# Side-chain choices in a minibinder against a STAS/SEC14 domain protein

The target was a STAS/SEC14 domain-containing protein from Gemmatimonadota, possibly a single domain of it. Its site was a largely helical surface where nonpolar side chains lay among polar and basic ones.

Target sequence: MERTHFIEHQGRRILLLDYSGIRDAAEALREIQRSREIVARQPAGSVLVLTHVKDARYNTEVVQALKALVEHNRPYVKASAVVGLGGIQQAIYRTILLFSRRVLKTFDDLEAAKDWLVVQ

Starting minibinder, 72 residues: NIVDEYIDLARFFRSLLKDKDDKEFNKLYKKLIKLAKELDKAKKEGDDDKADKLINKLWKVFKKMLKILENK

In silico complex, binder last:
């Protein structure tokens, strides 16, 4: 199954960016590029995004790519939620959010994130 | 306050640091505090070009601090 794909929750589409468990930088960069391509095909302001990062490991190159992804996705995204932040992942995403001037909502639980997204 | 946001994030980075006496990290931490104060001043003065340059410098400092955290 592709890591980036649409799921349905309560009759609404959510784009899942599943980066969970990725520990190889080259794999992370490929998945980020694929996510970018999928988002670019969507109507402006239409995408409900759920990013899953549990147990992922990133280097500084991947962090730069994530920042670029967040900036690229801005015109397409209606709402964004992130699940699986802990330790170094929280440092990564807080840094990206601060420097991208994006407000993303974080959750400990996938179902809570999906519930929140579909009422946005 | 933007200075507080950068400082809070730097404190979080420090909480993840294994060796609290790491000289490279502590040098970057001090540089971060200085840059955040300079950014606050630039924003109060309405100097958008200087603020943008300082934000870019802060980004580079945070990336270096993150690299140190990854190596532990």
């Amino acid at each position: 199954m592709e890591r980036t794909h649409f799921i349905e929750h309560q009759g609404r589409r959510i784009l899942l960016l599943d980066y969970s468990g990725i520990r190889d930088a080259a794999e992370a960069l490929r998945e980020i590029q694929r996510s970018r391509e999928i988002v670019a095909r969507q109507p402006a302001g239409s995408v409900l995004v759920l990013t899953h990062v549990k147990d992922a490991r990133y280097n500084t190159e991947v962090v730069q790519a994530l920042k670029a992804l967040v900036e690229h996705n801005r015109p397409y995204v209606k709402a964004s939620a992130v699940v699986g932040l802990g330790g170094i992942q929280q440092a990564i995403y807080r840094t990206i959010l601060l420097f991208s001037r994006r407000v993303l909502k974080t959750f400990d639980d996938l179902e809570a994130a999906k519930d929140w997204l579909v009422v946005q | 306050n933007i200075v507080d946001e950068y400082i809070d994030l730097a404190r979080f980075f420090r909480s993840l640091l294994k060796d609290k006496d790491d000289k490279e990290f502590n040098k970057l931490y001090k540089k971060l505090i200085k840059l955040a104060k300079e950014l606050d001043k630039a924003k109060k003065e309405g100097d958008d070009d200087k603020a943008d340059k300082l934000i870019n410098k802060l980004w580079k400092v945070f990336k270096k601090m993150l690299k140190i955290l990854e190596n532990k």

Binder helix 1 lay along the target from Gly87 to Phe99, while helix 3 met that stretch and another from Asn59 to Lys67. All structures and effects came from computational assessment of the interface, with nothing measured experimentally. Each candidate was made from the best design so far, called the parent.

## Y6R+F62I

Binder Tyr6 rested against target Leu98 and Phe99, and binder Phe62 against target Thr95 and Phe99. Replacing both rings gave a far poorer predicted binder, with no reliable pose. Loss of aromatic packing around Phe99 was a plausible cause, though neither mutation was tested alone.

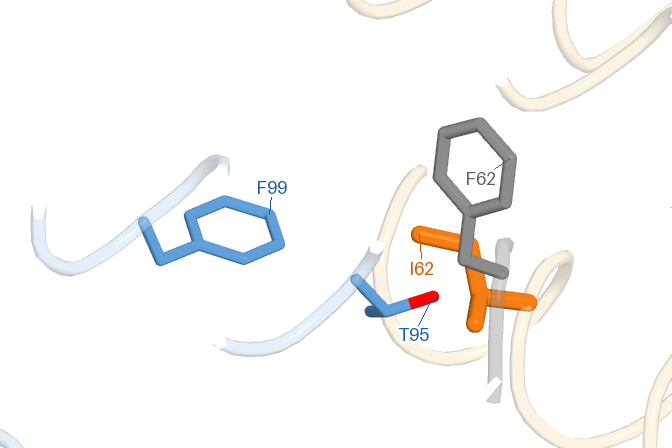
F62I beside target Thr95 and Phe99, with the old side chain gray, the new one orange and target residues blue. Each close-up shows one of several predicted models, with close polar atoms joined by dashes; the discussion ignores those that don't recur across predictions.

## L9E+L69V

These mutations put a charge at binder Leu9, which touched target Arg94 and Thr95, and shortened binder Leu69, which touched target Ile88. The pair was expected to reduce affinity. The complex could not be modelled confidently, but either change might have removed useful nonpolar contact.

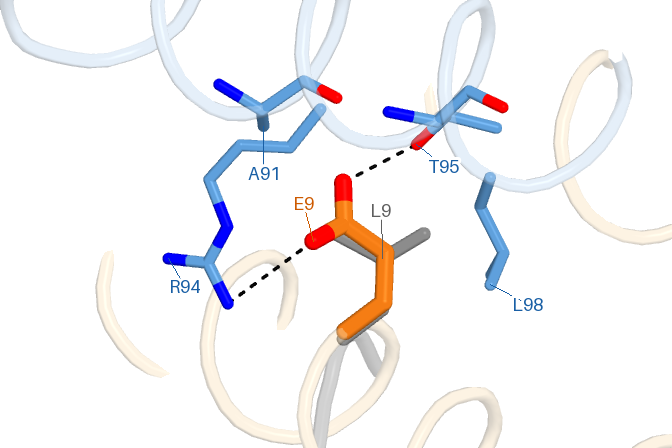
L9E with target Ala91, Arg94, Thr95 and Leu98.

## L9E

Here binder Leu9, lying against target Arg94 and Thr95, became glutamate on its own. The result was a poorer predicted binder, so the decline did not require L69V. Its placement was uncertain, but nonpolar packing seemed more valuable here than a possible charge pair with Arg94.

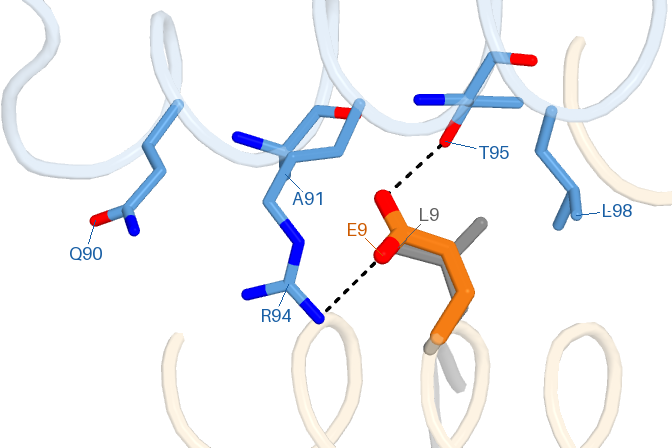
L9E amid target Gln90, Ala91, Arg94, Thr95 and Leu98.

## W59R+L69I

Binder Trp59 contacted target Val63, Gln64, Lys67, Thr95 and Phe99 and hydrogen-bonded to Gln64; binder Leu69 met target Ile88. Substituting arginine and isoleucine left predicted affinity about the same, and the parent was kept.

Ile69 still reached Ile88, but Arg59 retained only Phe99. Binder Phe62 also lost target Thr95, and binder Lys63 its hydrogen bond to Gln64. The contacts did not explain why these losses were tolerated.

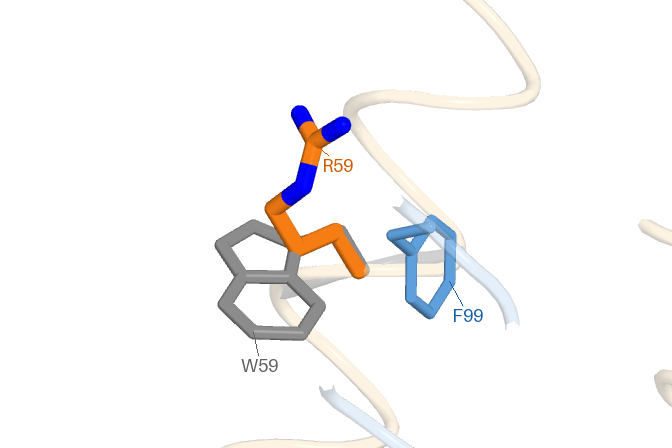
W59R beside target Phe99, with the old binder superimposed on the new pose.

## E5I

Isoleucine replaced binder Glu5, which leaned on target Leu98. Little change in affinity was expected, and the mutation was not adopted. Ile5 touched the same leucine, suggesting that this contact gained little from a nonpolar partner.

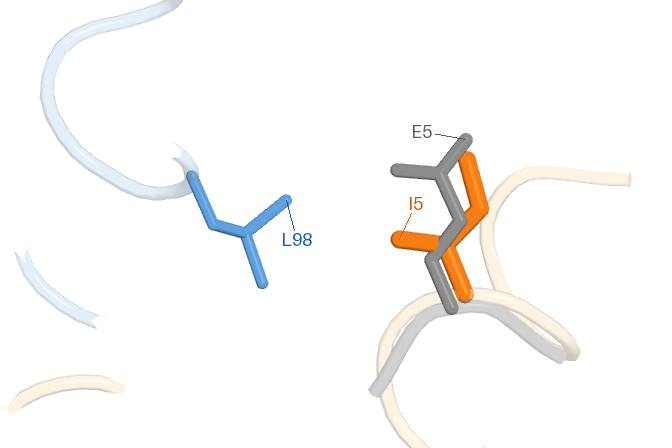
E5I next to target Leu98.

## E5R+L9Y+F13M+L66V

In binder helix 1, Glu5 touched target Leu98, Leu9 target Arg94 and Thr95, and Phe13 target Ala91. In helix 3, Leu66 met target Val63, Ile88 and Ile92. Mutating all four was expected to reduce affinity sharply. No dependable pose emerged; crowding by Tyr9 or the shorter reach of Val66 may have contributed.

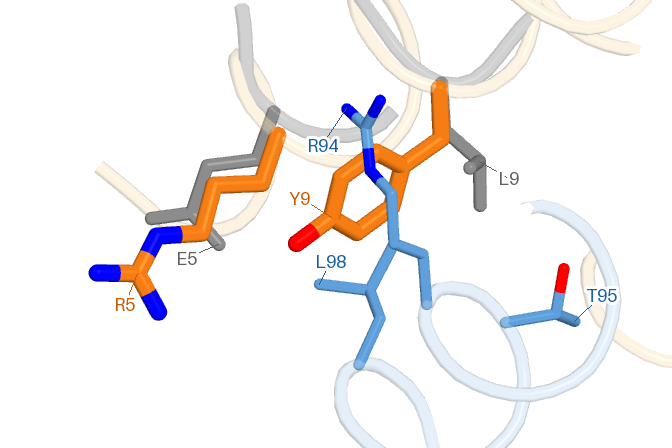
L9Y and E5R near target Arg94, Thr95 and Leu98, with the candidate overlaid on the parent's pose.

## F12W

Binder Phe12, which lay across target Gln90, Ala91 and Arg94, was enlarged to tryptophan. This candidate was a poorer predicted binder and could not be placed with confidence. The fused rings may have been too bulky for this spot.

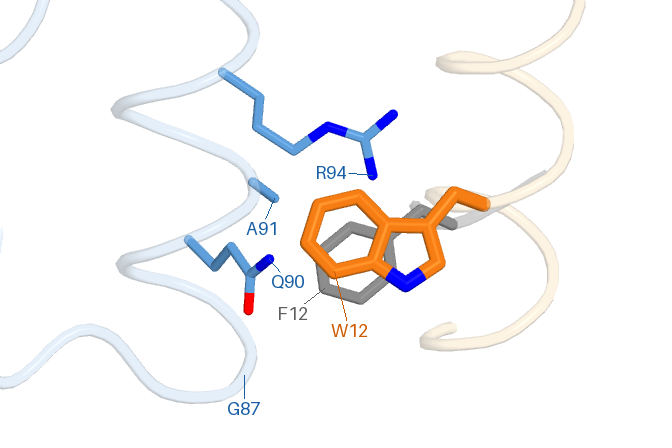
F12W with target Gly87, Gln90, Ala91 and Arg94.

## L58F+E70D

Binder Leu58, against target Phe99, became aromatic, while binder Glu70, against target Asn59, became a shorter acid. Together they were expected to reduce affinity, leaving the starting design as parent. Without a trustworthy pose or separate mutations, added bulk and lost reach remained equally possible causes.

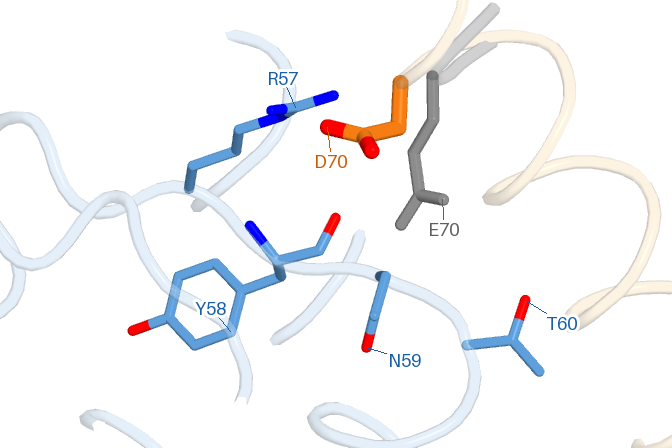
E70D beside target Arg57, Tyr58, Asn59 and Thr60.

## E70I

Binder Glu70, whose partner was target Asn59, was exchanged for isoleucine. This made a far better predicted binder, which became the parent.

Ile70 kept Asn59 and added target Ile92, so a branched hydrocarbon probably suited this partly nonpolar patch better than a carboxylate, which is costly to shield from water. Elsewhere, binder Ile2, Leu66 and Lys67 gained target Leu98, Thr95 and Thr60, respectively, while binder Leu69 lost target Ile88.

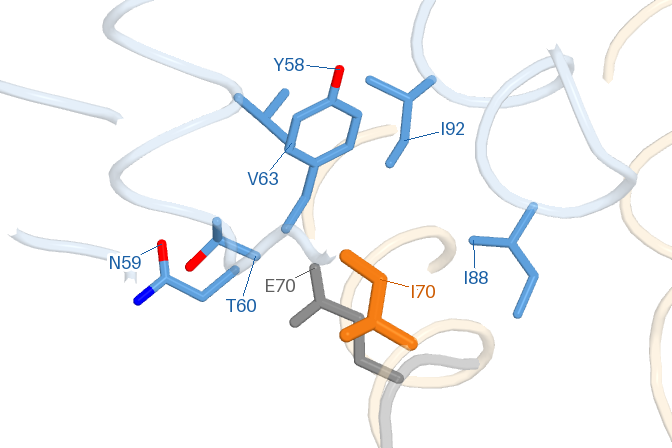
E70I among target Tyr58, Asn59, Thr60, Val63, Ile88 and Ile92.

## L58W+K63F+K67E+I70F

In the new parent, Leu58 touched target Phe99, Lys63 hydrogen-bonded to target Gln64, Lys67 met target Thr60, and Ile70 met target Asn59 and Ile92. Installing three aromatics and an acid was expected to reduce affinity greatly.

The rings spread over more of the target, and binder Glu67 hydrogen-bonded to Thr60. However, the bond from position 63 disappeared, binder Phe12 lost target Gln90 and Arg94, and binder Leu16 lost target Gly87. Extra bulk on helix 3 may have shifted the seating of helix 1.

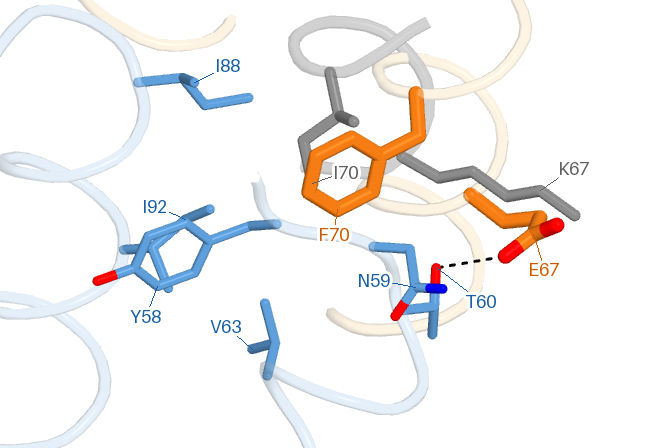
I70F and K67E with target Tyr58, Asn59, Thr60, Val63, Ile88 and Ile92.

## F12H

Histidine took the place of binder Phe12 against target Gln90, Ala91 and Arg94. Predicted affinity was essentially unchanged, so the parent stayed. His12 kept Gln90 and Ala91 and hydrogen-bonded to Arg94, which also formed a salt bridge with binder Asp8. These polar gains may have balanced packing losses, including that of binder Ile70 on target Ile92.

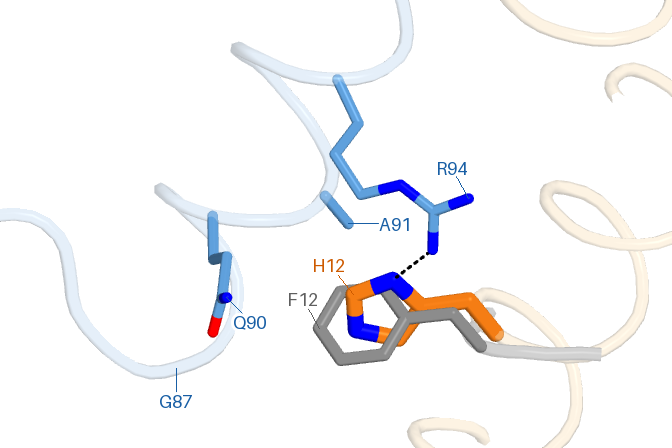
F12H facing target Gly87, Gln90, Ala91 and Arg94.

## L16F+L66I

The parent's Leu16 touched target Gly87 and Ile88, and its Leu66 touched target Ala91, Ile92 and Thr95. Changing them to phenylalanine and isoleucine was expected to enhance affinity, and both mutations were carried forward.

Phe16 added Ala91, while Ile66 traded Ala91 for target Val63. Binder Leu69 regained Ile88, although binder Ile2 and Glu5 left target Leu98 and binder Ile70 left Ile92. The small glycine and alanine plausibly made room for a ring, but neither mutation could be credited alone.

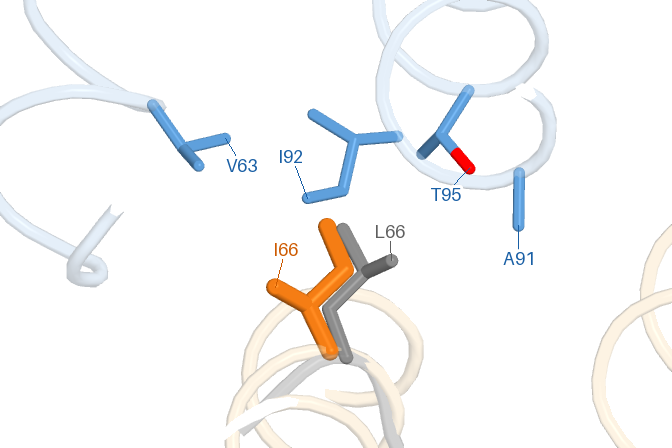
L66I with target Val63, Ala91, Ile92 and Thr95.

## F12Y+F13I+F62A+I66L

Binder Phe12 contacted target Gln90, Ala91 and Arg94, and its neighbour Phe13 shared Ala91. On helix 3, Phe62 met target Thr95 and Phe99, and Ile66 met target Val63, Ile92 and Thr95. The four mutations yielded a better predicted binder and a new parent.

Tyr12 kept the old ring's partners, Ile13 only grazed Ala91 and Thr95, Ala62 retained Phe99, and Leu66 retained Ile92 and Thr95. Binder Leu9, Phe16 and Ile70 gained target Leu98, Gln90 and Ile92, respectively, while binder Ile55 lost Phe99. Smaller residues at 13 and 62 perhaps let the helices settle, though individual effects were unresolved.

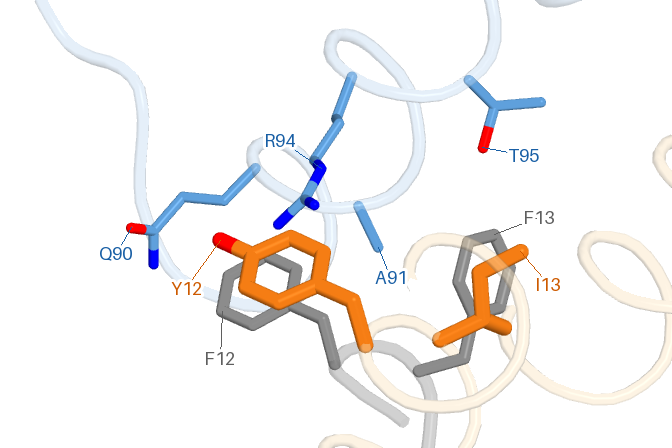
F12Y and F13I beside target Gln90, Ala91, Arg94 and Thr95.

## I70E

Binder Ile70, now against target Tyr58, Asn59 and Ile92, reverted to glutamate. A large reduction in affinity was expected. Glu70 held only Asn59, and binder Lys67 lost target Thr60. This mirrored E70I and supported the inference that nonpolar packing mattered here.

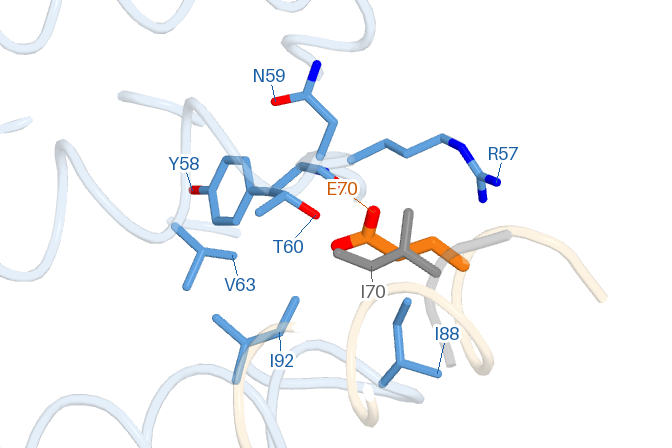
I70E near target Arg57 to Thr60, Val63, Ile88 and Ile92.

## Y12F+F16L+W59F+K67D

Binder Tyr12 touched target Gln90, Ala91 and Arg94, and binder Phe16 covered target Gly87, Ile88, Gln90 and Ala91. Binder Trp59 met target Gln64, Lys67 and Phe99, while the binder's own Lys67 met target Thr60. With all four replaced, the candidate was a much poorer predicted binder.

Phe12 and Asp67 preserved their positions' contacts, but Leu16 reached only Gly87, and Phe59 lacked the hydrogen bond to Gln64. Reduced coverage at 16 was a plausible contributor; the role of 59 was less clear, since W59R+L69I had been tolerated.

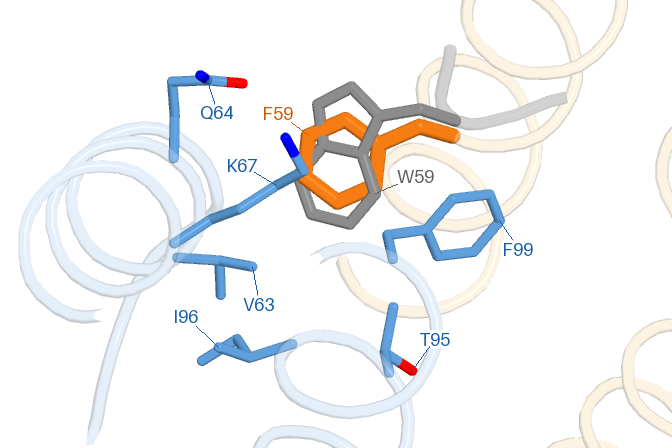
W59F with target Val63, Gln64, Lys67, Thr95, Ile96 and Phe99.

## Y12E

Glutamate replaced binder Tyr12, whose ring lay over target Gln90, Ala91 and Arg94. The mutation was expected to reduce affinity severely. Glu12 touched Ala91, hydrogen-bonded to Gln90 and formed a salt bridge with Arg94, while binder Phe16 lost Gln90. The new polar bonds apparently could not repay the loss of the ring.

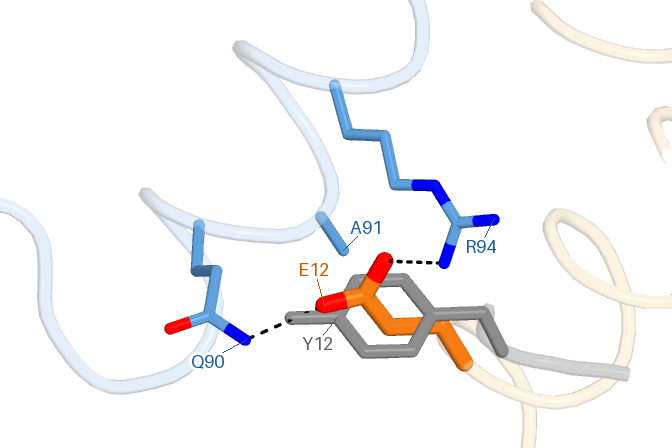
Y12E against target Gln90, Ala91 and Arg94.

## F12Y+F13I+L16F+F62A+E70I

The best design in the series differed from the start by these five mutations. It was a far better predicted binder, with a confidently modelled interface.

Final sequence: NIVDEYIDLARYIRSFLKDKDDKEFNKLYKKLIKLAKELDKAKKEGDDDKADKLINKLWKVAKKMLKILINK

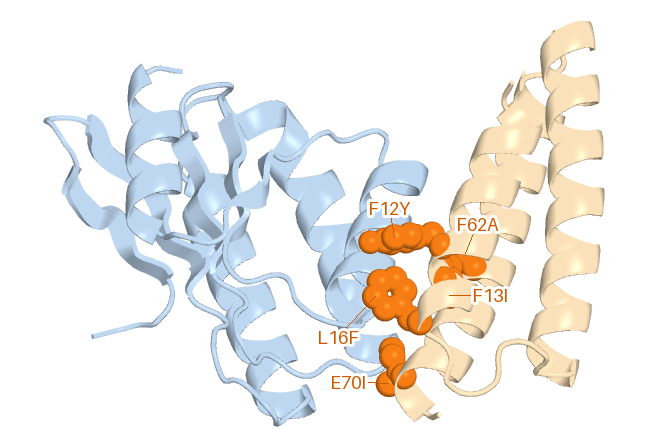
The final complex, with the target pale blue, the binder pale orange and side chains differing from the start as orange spheres.

## What the predictions favored

Single mutations gave the clearest guidance. The predictions favored isoleucine over glutamate at binder position 70, facing target Tyr58, Asn59 and Ile92, and leucine over glutamate at 9, facing target Arg94, Thr95 and Leu98. At 12, over target Gln90, Ala91 and Arg94, they favored a single aromatic ring: phenylalanine, histidine or tyrosine.

Combined mutations more tentatively supported phenylalanine at binder position 16 and leucine or isoleucine at 66, with smaller residues acceptable at 13 and 62. Binder Tyr6, Leu58 and Trp59 remained around target Phe99, although Trp59 appeared replaceable in one setting.

The predictions disfavored glutamate at binder positions 9, 12 and 70, even where a salt bridge formed, as well as tryptophan at 12 and, less certainly, several bulky additions to helix 3 at once.